Biochemist: What are the two sequences?

Structural biologist: The target, a VapC family toxin from a type II toxin-antitoxin system of Brevundimonas sp.: MRPYWLDSNILLWWLIDDERLKKQGVRDRLRYARRVMVSVVSPWELWIKQATGKLNRPFEFDEQVVAAWGLELVSPTLADAQLATRLPLLHRDPFDRMIVAQSINRQATLITSDEQLTHYGADVVLL

The starting design, an 88-residue minibinder: MKLSKKDVKIIRRLAEKLVKAAKSKDPYAEFAFEFYLRAMKKVMERHGDAEAVFEAAKKILKELAKDPENKKAAKKTLKEVKKIAKEQ

The two are predicted to dock like this:
């Protein structure tokens, strides 16, 4: 069974139990999934948005707590960085490129609300 | 009905974080409280025995309440944890 990979917005929705996760039964799929993974890049991106006033709600992230929920926090490897540079140049967001690359290298299903991420060759569930 | 050492550790961390958030005057403290309360709910769901998790949390909150500065916050936290345990 393929692991799930969350992009930064889906991580945020998951942490606050946002109703948008109900779409396509994603909330239940994540609840019963064997592996749910997220990049270290995602809390980094969300903390940057919070620090710069671009996040419209406070972000709380506690690594021990989310690990107890079954969320795996994954650091980029050199192979991830290399793949991120070779993705089609459809847009320039380095966070998005790394997230997609990490999901591809782990043969994961990327869950995202960003239609642009469907164009990089990842296996995608678009909310 | 038995809780693992891992379960007890996470329940203790959640109880401590909930009390800290409940004491705080920080405008963001409410969101931290909601986050840790939701985490406690998830522990109950994963364990499958919400009463066991609640009793462990109750013991820890009573320990924390021995410090007078924590008493009100621990009481608030216990009320909310009991509420989510009943929803299971």
């Amino acid at each position: 069974m393929r692991p799930y990979w969350l992009d930064s917005n889906i991580l945020l929705w998951w942490l606050i139990d946002d109703e948008r996760l109900k779409k396509q039964g994603v909330r239940d799929r994540l609840r019963y999934a064997r592996r749910v993974m997220v990049s270290v890049v995602s809390p980094w991106e969300l903390w940057i948005k919070q620090a710069t006033g671009k996040l419209n709600r406070p972000f709380e992230f506690d690594e021990q707590v989310v690990a107890a929920w079954g969320l795996e926090l994954v650091s980029p490897t050199l192979a991830d960085a290399q793949l991120a540079t070779r993705l089609p140049l459809l847009h320039r967001d380095p966070f998005d490129r790394m997230i997609v690359a990490q999901s591809i290298n782990r043969q994961a299903t990327l869950i995202t609300s960003d239609e642009q991420l469907t164009h990089y060759g990842a296996d995608v569930v678009l909310l | 009905m038995k809780l693992s050492k891992k379960d007890v550790k996470i329940i203790r961390r959640l109880a401590e974080k909930l009390v800290k958030a409940a004491k705080s005057k920080d405008p963001y403290a409410e969101f931290a409280f909601e986050f840790y309360l939701r985490a406690m709910k998830k522990v109950m769901e994963r364990h499958g025995d919400a009463e066991a998790v609640f009793e462990a949390a109750k013991k820890i909150l009573k320990e924390l309440a021995k410090d007078p500065e924590n008493k009100k916050a621990a009481k608030k936290t216990l009320k909310e944890v009991k509420k989510i345990a009943k929803e299971q």

All structures and outcomes here come from model predictions, not experiments.

Biochemist: Where does the binder sit?

Structural biologist: Its first two helices lie against the target's helical residues L15, I16, Q64, V65, A68 and W69 and loop residues P58, E60 and D62. The site mixes nonpolar surface with two acidic side chains.

Biochemist: If the binder carried R38Y, would its predicted binding get stronger?

Structural biologist: No, it would weaken greatly. R38, on helix 2, hydrogen-bonds to the backbone of target L15 and rests against target I16. With tyrosine there is no reliable pose; a rigid ring may lack arginine's flexible reach.

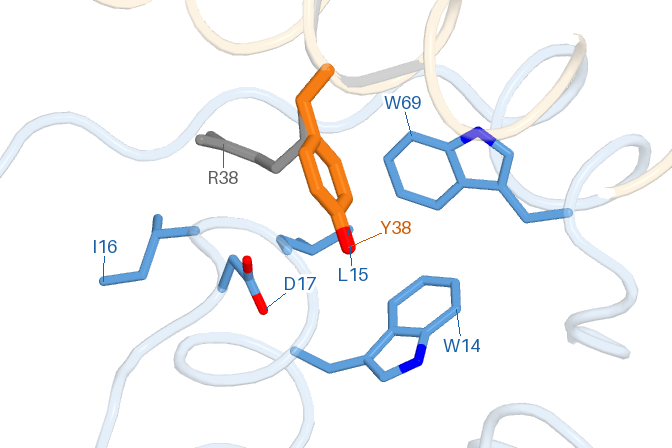
R38Y laid onto the earlier design's pose near target L15, I16 and W69, with the old side chain gray, the new one orange and target residues blue. These views use one predicted model apiece and draw its polar contacts as dashes; the text goes by what most predictions agree on, which may be fewer bonds.

Biochemist: Does Y36M+E45K bind less or more avidly than the baseline, our best design so far?

Structural biologist: Much less avidly, by prediction. On helix 2, Y36 hydrogen-bonds to target E60 and D62 and touches V65, while E45 only grazes target R31. The variant finds no dependable placement. Methionine cannot supply those hydrogen bonds, though the charge reversal could also contribute.

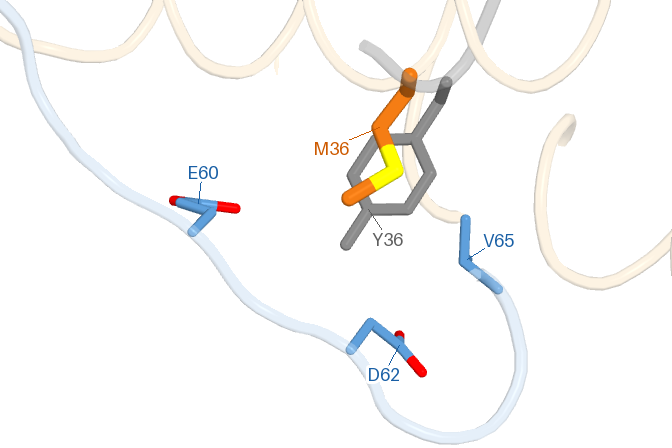
Y36M with target E60, D62 and V65.

Biochemist: If we introduce K17L+K42M, should we expect improvement?

Structural biologist: No, expect a steep decline. K17, on helix 1, skims target D62, and K42, on helix 2, lies against target W69. Both replacements remove a positive charge, and the pose becomes uncertain, but their effects cannot be separated here.

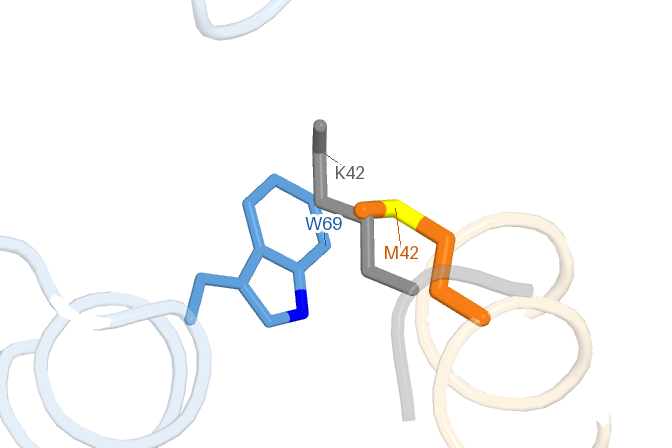
K42M with target W69.

Biochemist: Should I worry that F35N+A39Y might wreck binding?

Structural biologist: Yes, binding is predicted to worsen sharply. F35 sits mid-interface on helix 2, against target E60, D62, V65 and W69, and A39 meets W69 one turn later. No convincing complex forms. Asparagine gives up a broad nonpolar face, and tyrosine may crowd the tryptophan; either could be responsible.

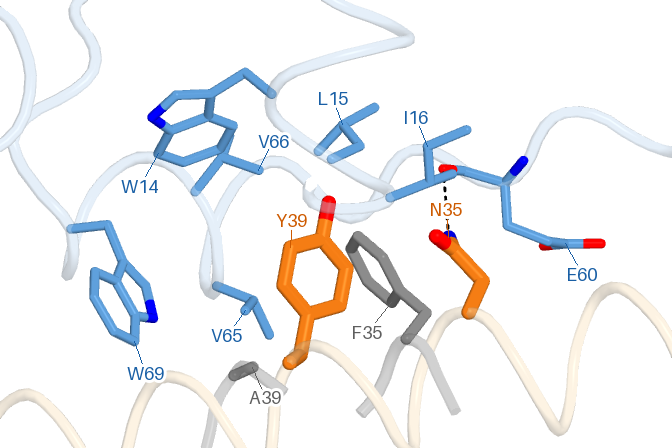
F35N+A39Y with target residues including E60, V65 and W69.

Biochemist: Summarise what R13A+R46F does to binding.

Structural biologist: Predicted binding is reduced. R13, on helix 1, forms a salt bridge with target D62 and a hydrogen bond with Q64. R46, on helix 2, hydrogen-bonds to the backbone of target A68. Neither new side chain can make such bonds, which may be why the docking turns doubtful.

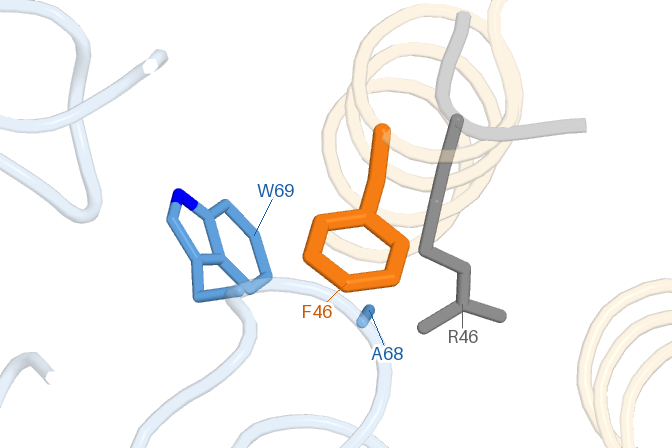
R46F with target A68 and W69.

Biochemist: Is K42M+V81L a stronger binder than the baseline?

Structural biologist: No, it is modelled as weaker, with no settled pose. V81, on helix 4, has no lasting target contact. Suspicion falls on losing K42, whose charged tip could suit the ring of target W69, but V81L might disturb the binder's own packing.

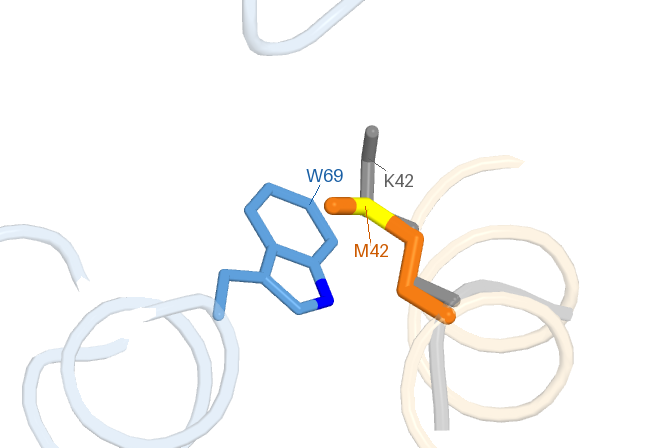
K42M with target W69.

Biochemist: Would A32R strengthen binding?

Structural biologist: No, predicted binding stays about the same. On helix 2, alanine scarcely reaches target E60, whereas arginine lies against it, though without a salt bridge. Meanwhile F35 loses target D62, and R38 loses its hydrogen bond to target L15, so gains and losses may cancel. The starting design remains the baseline.

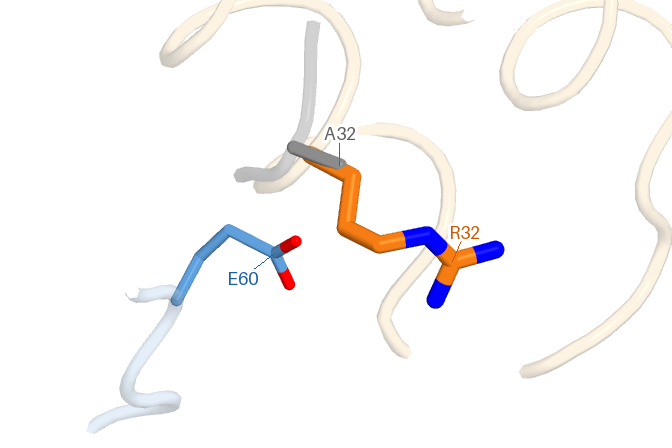
A32R with target E60.

Biochemist: Does K42F bind less or more avidly?

Structural biologist: Less avidly, the prediction says. Phenylalanine might seem a natural partner for target W69, yet the lysine's contact gives way to an unreliable pose. Taken with the methionine variants, this suggests that a nonpolar side chain is not enough here.

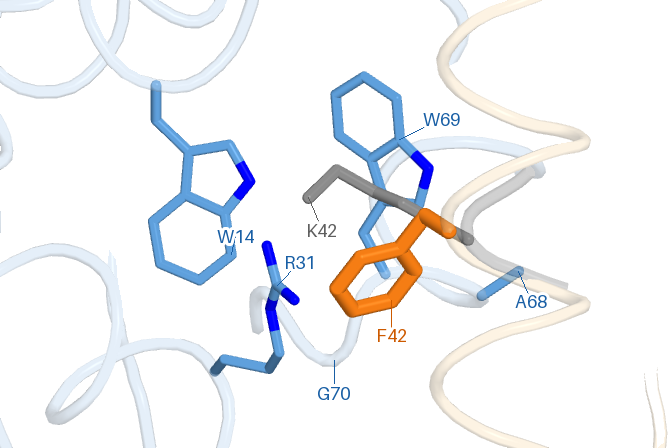
K42F with target residues including A68, W69 and G70.

Biochemist: Should we expect R13M+A39P to improve things?

Structural biologist: No, expect a large decline, with no clear binding position. Methionine cannot reproduce R13's polar bonds to target D62 and Q64, and proline probably distorts helix 2 just where it meets target W69. Neither can be singled out.

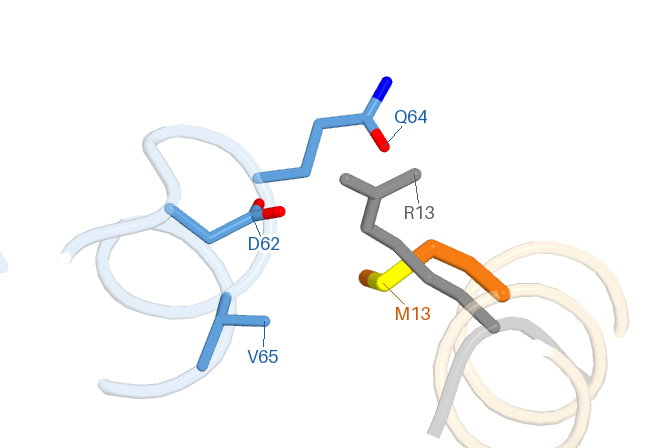
R13M with target D62, Q64 and V65.

Biochemist: Should I be worried about Y28R+V43I?

Structural biologist: No, it is predicted to enhance binding, and it becomes the baseline. Both positions are on helix 2. Arginine leans on target P58 as tyrosine does, and neither valine nor isoleucine holds a steady target contact. The contacts don't explain the gain or show which replacement earns it.

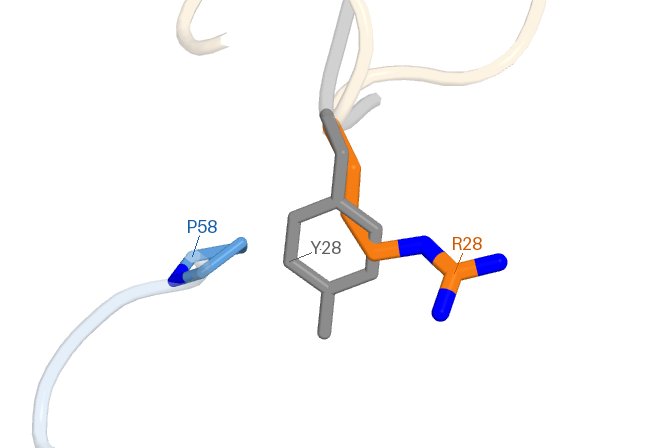
Y28R with target P58.

Biochemist: What is the consequence of K17L+A73G?

Structural biologist: Greatly reduced predicted binding, without a credible pose. Leucine removes the charge near target D62. A73, on helix 4, makes no regular contact with the target, but glycine could loosen that helix, so the cause is ambiguous.

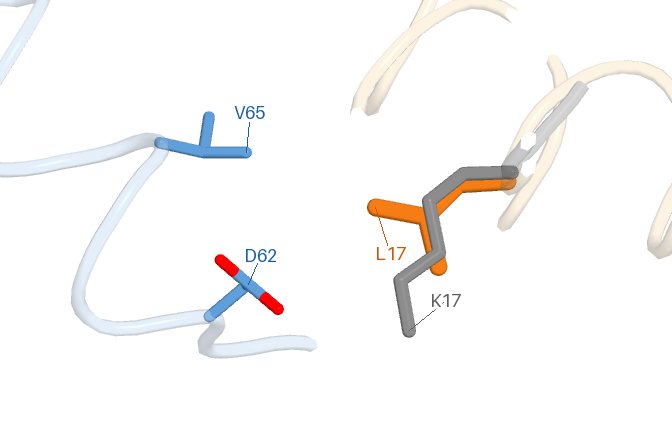
K17L with target D62 and V65.

Biochemist: Is I10L+R13K stronger than the baseline?

Structural biologist: No, it is computed to be far weaker. On helix 1, I10 nestles against target V65 and A68, while R13 pairs with D62 and touches Q64. Both replacements are conservative, yet the placement becomes uncertain. Side-chain shape or reach may matter at one or both positions.

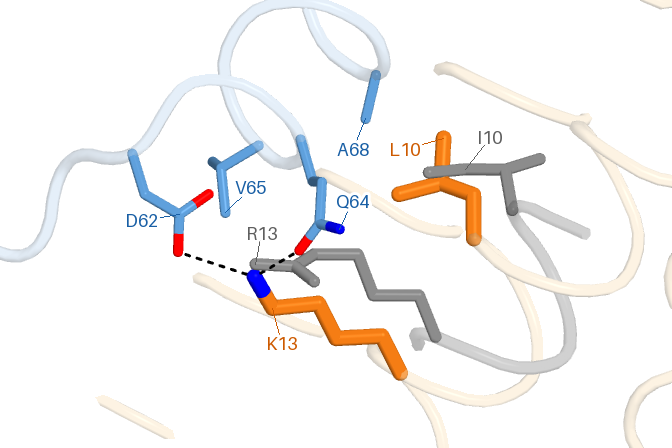
I10L+R13K with target D62, Q64, V65 and A68.

Biochemist: With L18M, would binding get stronger?

Structural biologist: No, it is expected to weaken. Neither side chain at this helix 1 position consistently touches the target, and F35 even gains a contact with target L15. The interface offers no explanation; perhaps leucine supports the fold better.

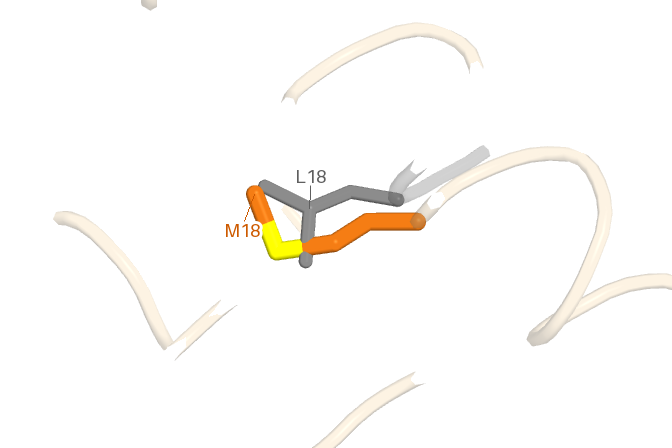
L18M, with no target residue close enough to be drawn.

Biochemist: Does K17L alone bind less or more avidly?

Structural biologist: Far less avidly in the model, and no firm pose emerges. So this replacement is damaging by itself, although the lysine only brushes target D62. Its charge probably complements the acidic loop even without close contact.

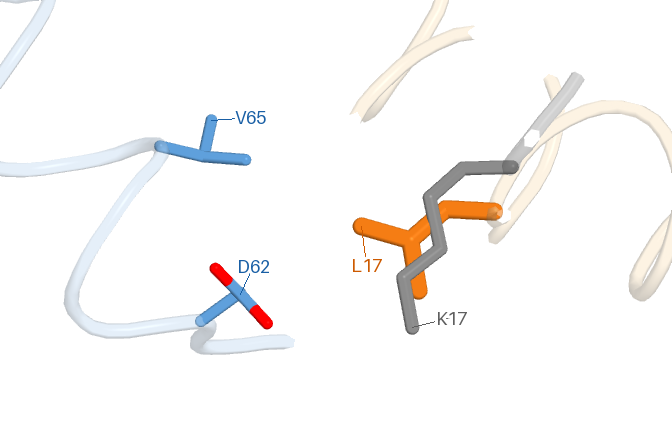
K17L with target D62 and V65.

Biochemist: If we introduce A32N, should we expect improvement?

Structural biologist: Yes, a large improvement is expected, and it joins Y28R+V43I in the baseline. Asparagine packs against target E60, which alanine hardly reaches. Helix 1 also changes partners: K17 gains a salt bridge to target D62 as R13 loses its own, I10 trades target A68 for A67, and L14 meets target Q64. F35 lets go of D62.

Arginine also reaches E60, on the earlier baseline, without benefit, so that contact alone seems insufficient. A compact polar side chain may let the helices settle better.

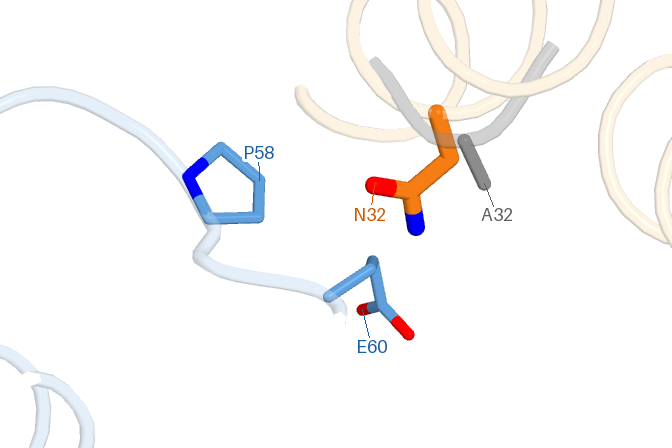
A32N with target P58 and E60.

Biochemist: Should I worry about K17L+Y36R?

Structural biologist: Yes, binding is predicted to worsen greatly. K17 now forms a salt bridge with target D62, and Y36 hydrogen-bonds to target E60 and D62. Arginine might suit those acids, yet the variant has no trustworthy pose. Since K17L is harmful alone on the previous baseline, Y36R cannot be judged separately.

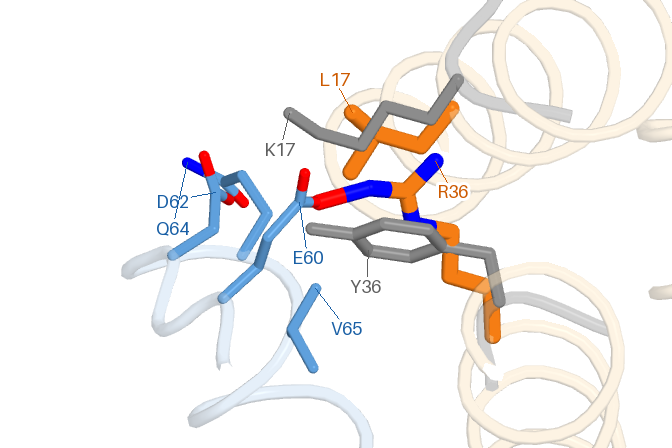
K17L+Y36R with target E60, D62, Q64 and V65.

Biochemist: Which design is best overall?

Structural biologist: The one carrying Y28R+A32N+V43I, predicted to bind far better than the start, with a confidently modelled interface: MKLSKKDVKIIRRLAEKLVKAAKSKDPRAEFNFEFYLRAMKKIMERHGDAEAVFEAAKKILKELAKDPENKKAAKKTLKEVKKIAKEQ

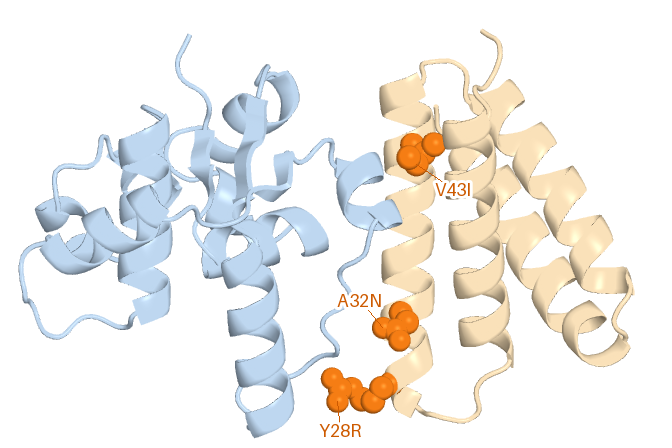
The final complex, with the target pale blue, the binder pale orange and side chains that differ from the start as orange spheres.

Biochemist: So what does this target want from a binder?

Structural biologist: The predictions favor polar partners for its acidic loop: a positive K17 for D62, a hydrogen-bonding Y36 for E60 and D62, and a compact N32 against E60.

They also favor keeping the nonpolar centre, where the binder's aromatic F35 covers target L15, V65 and W69 and the small A39 sits beside W69. Long, basic R38 and K42 border that tryptophan. Around the edges, binder I10, R13 and L14 meet target Q64, R28 and F31 meet P58, and I43 and R46 meet A68.

The clearest things to avoid are leucine at binder position 17, aromatic rings at 38 or 42, and methionine at 18. Support for 10, 13, 28, 35, 36, 39, 43 and 46 is less direct, because those positions change only in pairs.